The target is a PTS sugar transporter protein from Levilactobacillus, possibly just one domain of it.

Target sequence: MKTIGFPLYQSIPTTEQTDSLQRACQHYRGTAIIKINDVELDPLDPELGRELAQYEGQFVQIITDGPDEASLASTIHQELVAKKFCY

The site has two main parts: a helix end and loop around Q26 to G30, which offer backbone hydrogen bonds, and an acidic stretch where D42, D45, E47 and E51 lie alongside the nonpolar L44 and P46. Every structure and binding outcome here comes from prediction, not measurement.

The starting binder is an antibody Fv: VH: EVQLQESGPSLVKPSQTLSLTCSVTGDSITNRPWSWIRKFPGNKLEYMGYIKNPRNAYYHPSLKSRISITRDTSKNQYYLQLNSVTTEDTATYYCASYYGYVWGAGTTVTVSS VL: DIVLTQSPATLSVTPGDSVSLSCRASQSVGRARHWYQQKSHESPRLLIKYVDILESGIPSRFSGSGSGTDFTLSINSVETEDFGMYFCQQHSILRTTFGGGTKLEIK

Predicted structure:
Amino acid sequence: MKTIGFPLYQSIPTTEQTDSLQRACQHYRGTAIIKINDVELDPLDPELGRELAQYEGQFVQIITDGPDEASLASTIHQELVAKKFCY
Amino acid sequence: EVQLQESGPSLVKPSQTLSLTCSVTGDSITNRPWSWIRKFPGNKLEYMGYIKNPRNAYYHPSLKSRISITRDTSKNQYYLQLNSVTTEDTATYYCASYYGYVWGAGTTVTVSS
Amino acid sequence: DIVLTQSPATLSVTPGDSVSLSCRASQSVGRARHWYQQKSHESPRLLIKYVDILESGIPSRFSGSGSGTDFTLSINSVETEDFGMYFCQQHSILRTTFGGGTKLEIK
């Protein structure tokens, strides 16, 4: 199991498309969640970007499990950086 | 626009294997998880499981000993197999995108002698 | 397992009435809670996603609200095409459950 955590920006895009994140994650053998307190978001859900916008400025964790867990976590983080959700 | 269509037998005998096909148009089945959901007589819905890729499928715990969900990307189709059926497996079977954002038309399967 | 309890089981109304349908979860769940409409001889149709987000093409008379264990579908001024079954759904990663349904019927 791999966990990485970071804050979301105080202002993040409300209409940002996350299709490339979903497509990238679709090919991994492992599973992933994005956790914000007691809320779990699915990186494969097309609504991910809009749901993340509900939690501007909050601390999030990417939690992955499986044979490719480390690269999956890194891929999700890099996609969120590219889409301006975090640094 | 994504459309899903179920096909398969409408009658299956107890102890046999139920096999259904879902044909997907308007999207590639490699782009997201695809699921099977069934509706029993009396309007109870059960989420049966999904396929993400050949190495990652989820099955409802009550079904995991009898269920298999597979796909064929060249045909843009995915499949349900449910082994050792009983009359309690009589239901309308739907294919759906992931959690149920888009549903197929449904196919009614009766398990009877 | 997370059990969703819908109430009432049946709701008889006159077109023009405003109504609320209830869905209660057996434990606190996140925002991944949806409402579906299923009319006779049709497949389910997504109405509301993530508690309060109206699906594209759904009339604005439909709305959703709630938090924790309780969430609600509201229909402001029911129209004749609104009669049918309504299901709530929750999903957490690797688990999805549905409520037992509420039938909205003409009085």

H: and L: mark the heavy and light chains, and target residues have no prefix. Numbering is sequential along each chain. Each trial is made on, and compared with, the current lead, initially this starting design.

Trial 1 is Y to V at position H:58, in CDR-H2, and it comes out behind in the prediction. The tyrosine has no steady target contact and the variant cannot be placed reliably, so the contacts don't explain the loss.

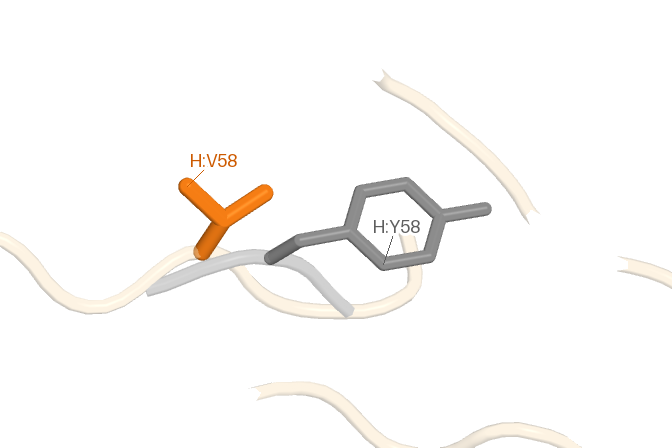
Y to V at H:58, with the old side chain gray and the new one orange; target residues, blue in close-ups, are too distant to appear. Here and below, any dashes link polar atoms that lie close in one sampled model; the description keeps to bonds found in a majority of the models.

Trial 2 combines Y to T at position H:98, R to S at L:31 and Y to K at L:50. Predicted binding is greatly reduced. In the lead, H:Y98 hydrogen-bonds to D42 and rests against L44, L:R31 forms a salt bridge with E51, and L:Y50 hydrogen-bonds to D45. Disturbing all three probably loosens the hold on the acidic stretch, though the variant's pose is uncertain and no single edit can be blamed.

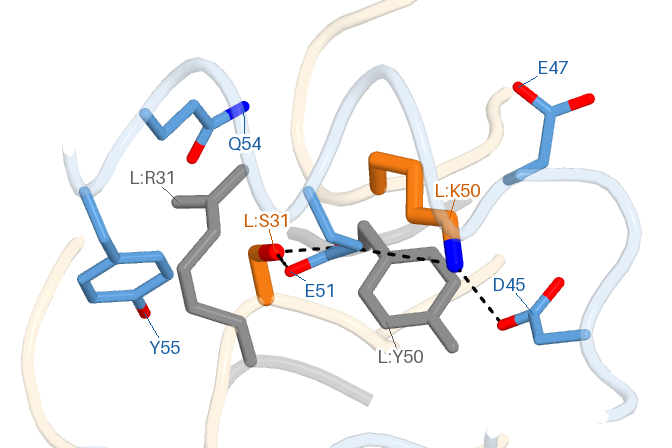
Y to K at L:50 and R to S at L:31, with target D45, E47 and E51.

Trial 3 pairs N to V at position H:53 with Y to R at H:101, and the modelled interface deteriorates. H:N53 hydrogen-bonds to the backbone of Q26 and Y28, which a valine side chain cannot do. H:Y101, in CDR-H3, hydrogen-bonds to D45 and lies against P46. With no dependable model of the variant, either edit could be responsible.

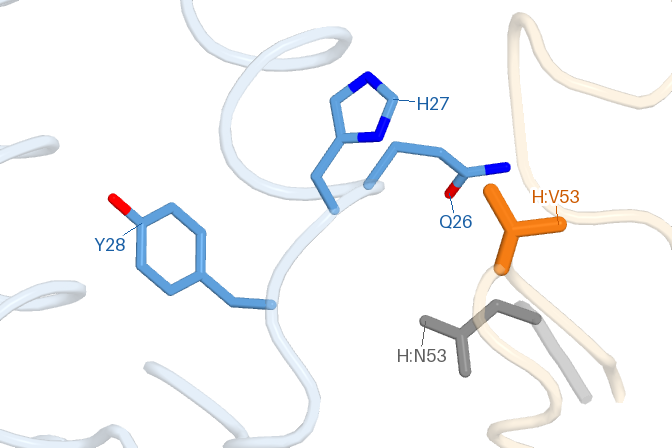
N to V at H:53, beside target Q26, H27 and Y28.

Trial 4 makes N to K at position H:53 and Y to K at H:101, with a strongly negative predicted effect. Again no clear pose emerges. Positive charge might seem suited to an acidic site, but flexible lysines apparently cannot replace this pairing of a short amide and an aromatic ring.

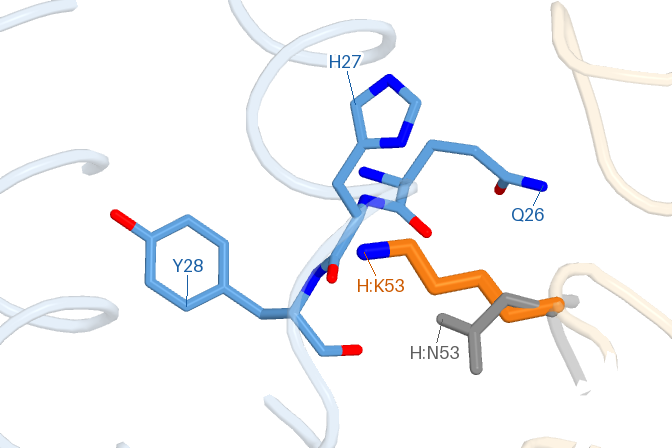
N to K at H:53, overlaid on the lead's pose near target Q26, H27 and Y28.

Trial 5, K to Q at position H:52 plus K to N at L:49, comes out far behind in the prediction. H:K52 hydrogen-bonds to the backbone of C25, Y28 and G30 while lying against Q26 and L44. The framework residue L:K49 makes a salt bridge with E47. The variant's placement is unresolved, and losing either charge could matter.

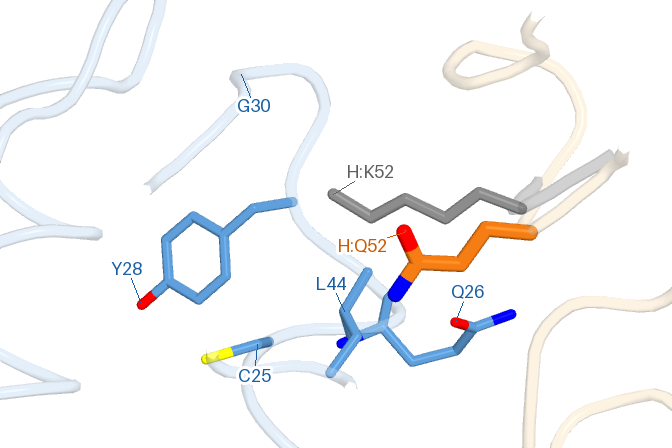
K to Q at H:52, overlaid on the lead's pose with target C25, Q26, Y28, G30 and L44.

Trial 6 is R to E at position H:55, and predicted binding is sharply reduced. The arginine lies against R29 despite their like charges, so glutamate looks attractive on paper, yet it yields no reliable pose. Contact between the two arginines may be worth more than their repulsion costs.

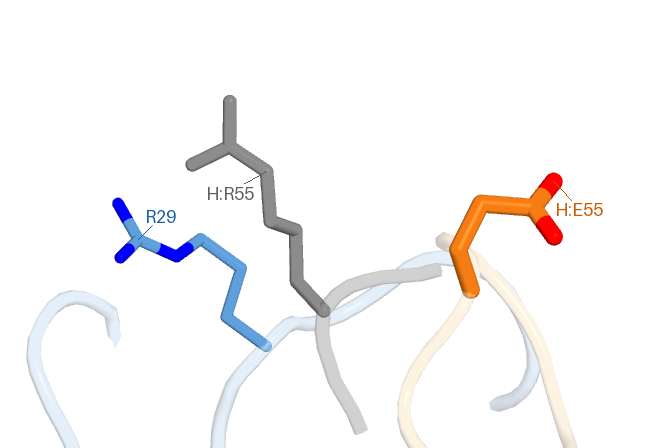
R to E at H:55, overlaid on the lead's pose next to target R29.

In trial 7, Y to W at position L:50, the modelled interface deteriorates badly. This CDR-L2 tyrosine hydrogen-bonds to D45 and nestles against E47 and E51. Tryptophan lacks the hydroxyl and may be too bulky here, although its contacts cannot be assigned.

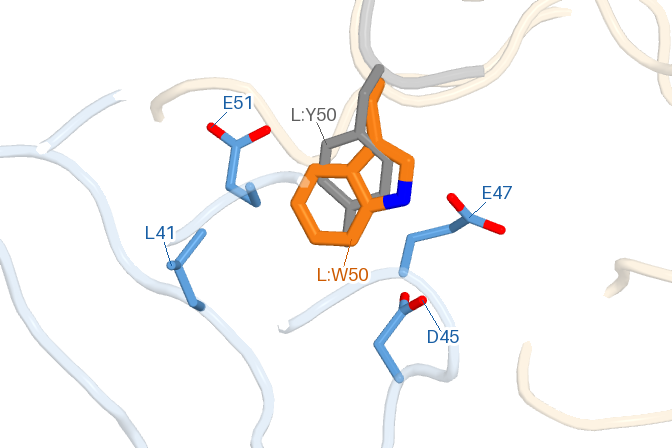
Y to W at L:50, among target L41, D45, E47 and E51.

Trial 8 changes Y to F at position H:101, and the predicted effect is strongly negative. Only the hydroxyl that bonds to D45 is removed, yet the complex no longer models convincingly. That suggests the bond matters in this lead.

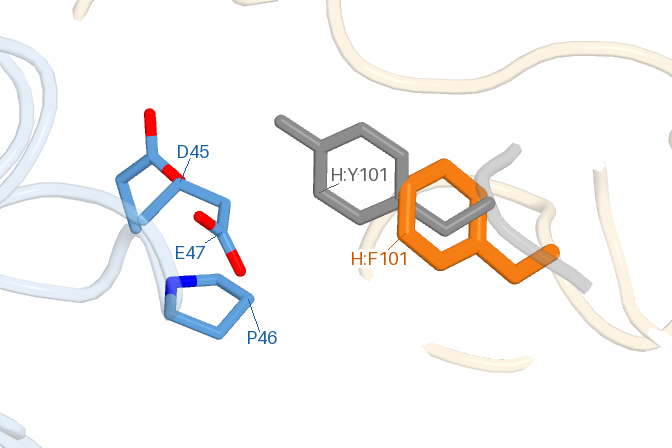
Y to F at H:101, with target D45, P46 and E47.

Trial 9 joins Y to F at position H:99 with Y to R at L:50, and predicted binding is reduced. The edits remove hydroxyls that bond to D42 and D45, respectively. Arginine could in principle pair with the nearby acids, but there is no trustworthy pose to show that it does.

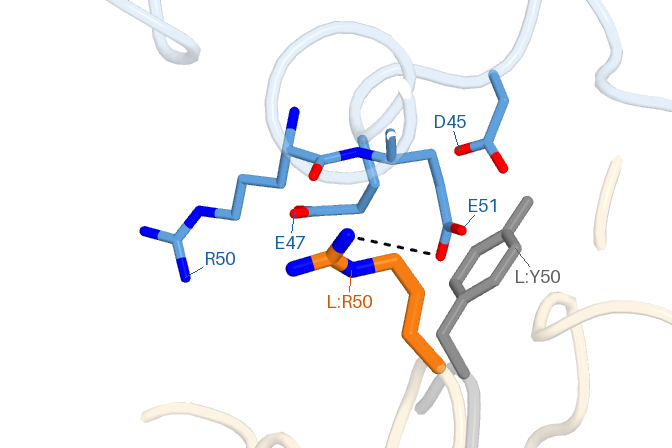
Y to R at L:50, near target D45, E47, R50 and E51.

Trial 10, K to Y at position H:52 with I to T at L:53, falls far behind in the prediction. A ring is probably a poor substitute for lysine's slender reach to the target backbone, and threonine offers less nonpolar surface where L:I53 meets R50. Neither explanation can be checked, since the pose is uncertain.

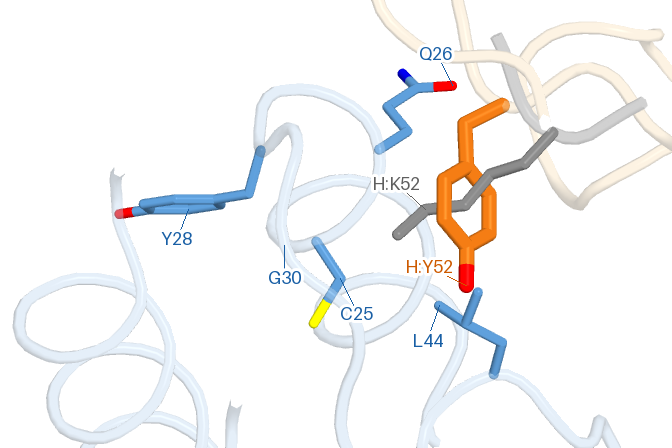
K to Y at H:52, with target C25, Q26, Y28, G30 and L44.

Trial 11 makes N to A at position H:56, A to S at L:32 and I to A at L:93. The modelled interface improves, and this becomes the current lead. H:A56 rests on R29, where asparagine bonded to the backbone. L:S32 grazes E40, where alanine had no steady contact, and L:A93 only brushes I33 and D42, which isoleucine sat against.

Elsewhere, H:Y58 gains a hydrogen bond to the R29 backbone and contact with T31, while H:Y98 lets go of D42 and L44. The two smaller side chains may let the Fv settle differently, but the credit belongs to all three edits together.

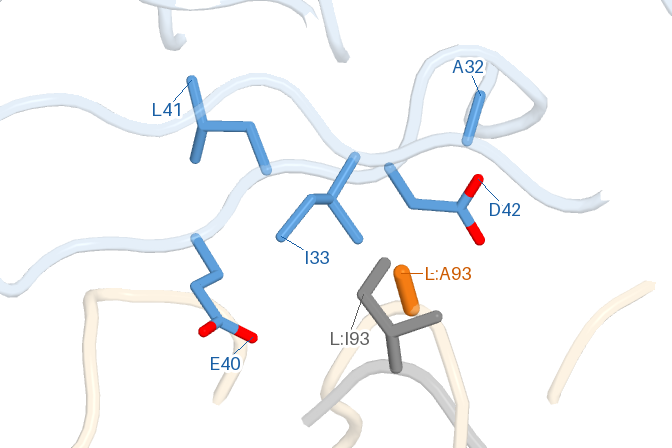
I to A at L:93, near target A32, I33, E40 and D42.

Trial 12 adds K to L at position H:52 and A to M at H:56, and predicted binding is greatly reduced. Leucine cannot reproduce lysine's hydrogen bonds to the Y28 and G30 backbone, and methionine may crowd R29. The variant has no well-defined pose.

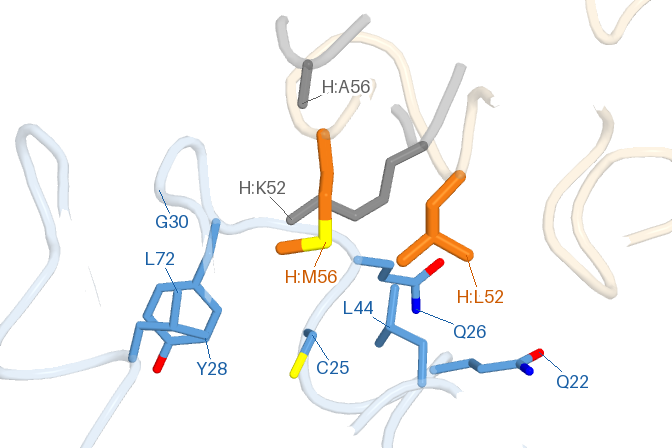
K to L at H:52 and A to M at H:56, with target Q26, Y28, G30 and L44.

Trial 13, K to M at position H:52 alone, also comes out far behind in the prediction. Methionine keeps a long, flexible chain that could lie against Q26 and L44, yet no reliable complex results. This points to lysine's charged amino group, a good donor to backbone carbonyls, as the important feature.

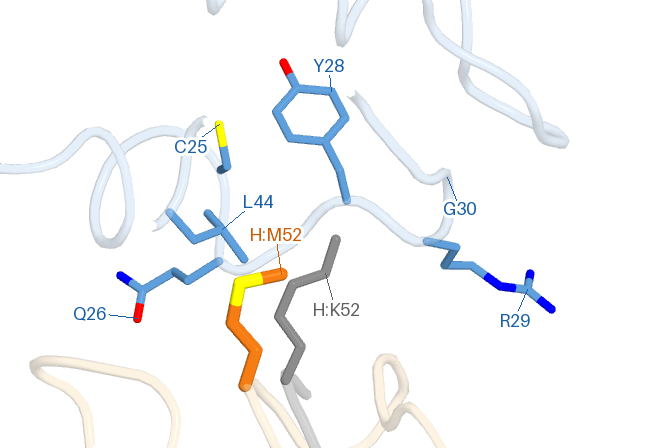
K to M at H:52, beside target C25, Q26, Y28, G30 and L44.

Trial 14 combines Y to N at position H:99 with Y to I at L:50. Predicted binding is improved, and both edits carry forward. H:N99 touches P46 instead of bonding to D42, and L:I50 keeps only the tyrosine's contact with E47. H:Y101 loses its bond to D45, and both it and H:Y98 leave P46.

In exchange, CDR-H1 engages Q22, through a hydrogen bond from H:R32 and packing from H:R32 and H:P33. This shift may offset the losses, and it shows that neither replaced tyrosine is indispensable in the models.

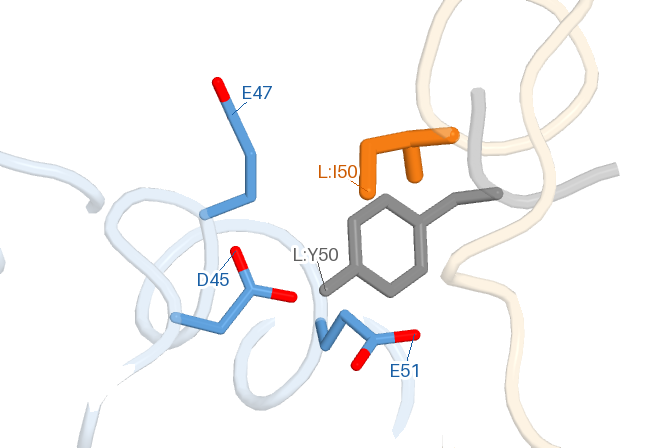
Y to I at L:50, with target D45, E47 and E51.

Trial 15 is N to L at position H:99. The predicted effect is positive, making this the current lead. Leucine lies against D45, whereas asparagine touched P46. H:Y101 regains its D45 bond and P46 contact, and H:N31 meets R23, while L:S32 loses a hydrogen bond to D45. A nonpolar side chain of similar size may help by seating the neighbouring tyrosine better.

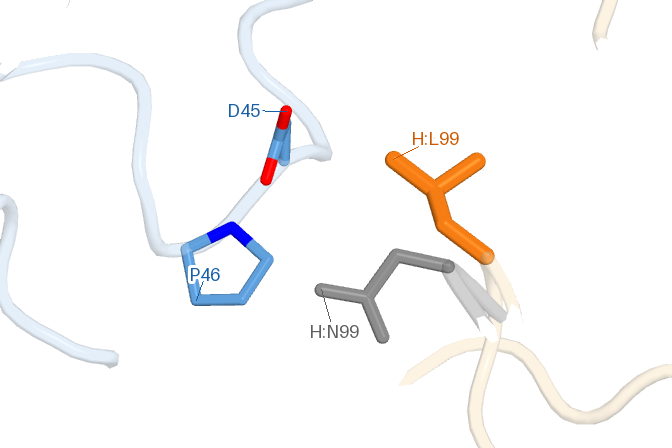
N to L at H:99, next to target D45 and P46.

Trial 16 makes G to S at position L:30 and I to Y at L:50, and it comes out behind in the prediction. The restored tyrosine bonds to D45 again, and both it and L:R31 press against E51. L:S30, like the glycine, only skims the target. However, L:S32 loses a backbone hydrogen bond to E51, and L:A93 loses its packing and backbone-to-backbone bond with E40. Those losses plausibly outweigh the gains, though either edit could cause them.

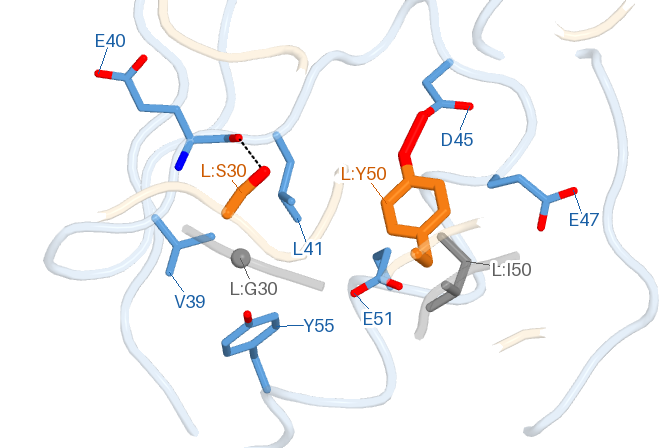
I to Y at L:50 and G to S at L:30, with target V39, E40, D45, E47 and E51.

The best design overall is the one from trial 15, far ahead of the start in the prediction. It carries H:A56, H:L99, L:S32, L:I50 and L:A93.

Its sequence: VH: EVQLQESGPSLVKPSQTLSLTCSVTGDSITNRPWSWIRKFPGNKLEYMGYIKNPRAAYYHPSLKSRISITRDTSKNQYYLQLNSVTTEDTATYYCASYLGYVWGAGTTVTVSS VL: DIVLTQSPATLSVTPGDSVSLSCRASQSVGRSRHWYQQKSHESPRLLIKIVDILESGIPSRFSGSGSGTDFTLSINSVETEDFGMYFCQQHSALRTTFGGGTKLEIK

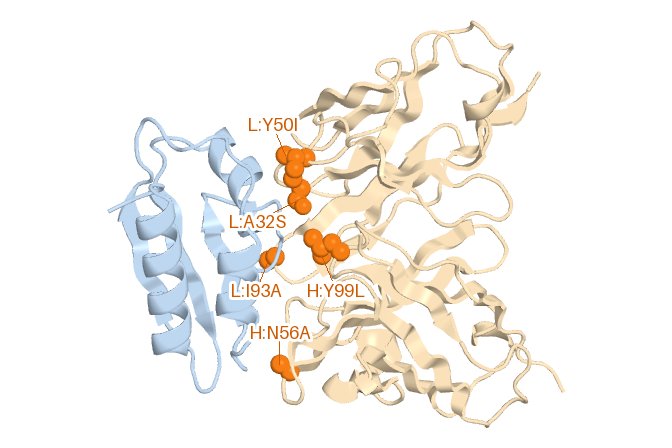
The whole final complex, with the target pale blue, the binder pale orange and side chains that differ from the start as orange spheres.

For this target, the predictions favor a binder that holds both parts of the site. At Q26 to G30, they favor lysine at H:52 for backbone hydrogen bonds and arginine at H:55 against R29, supported by hydrogen bonds from H:N53 and H:Y58, with CDR-H1 reaching Q22. On the acidic stretch, they favor tyrosine at H:101 for D45, while H:Y98 and L:H91 bond to D42 in the final model and L:K49 pairs with E47.

Around those anchors, leucine is preferred to asparagine at H:99. Isoleucine at L:50 and small residues at H:56, L:32 and L:93 also fare well, though only tested in combinations. The things to avoid are replacing H:K52, reversing the charge at H:55, shrinking H:Y58 to valine, removing the H:Y101 hydroxyl and putting tryptophan at L:50. Charge matching alone is a poor guide: every variant that introduces lysine or arginine opposite the acidic stretch has reduced predicted binding.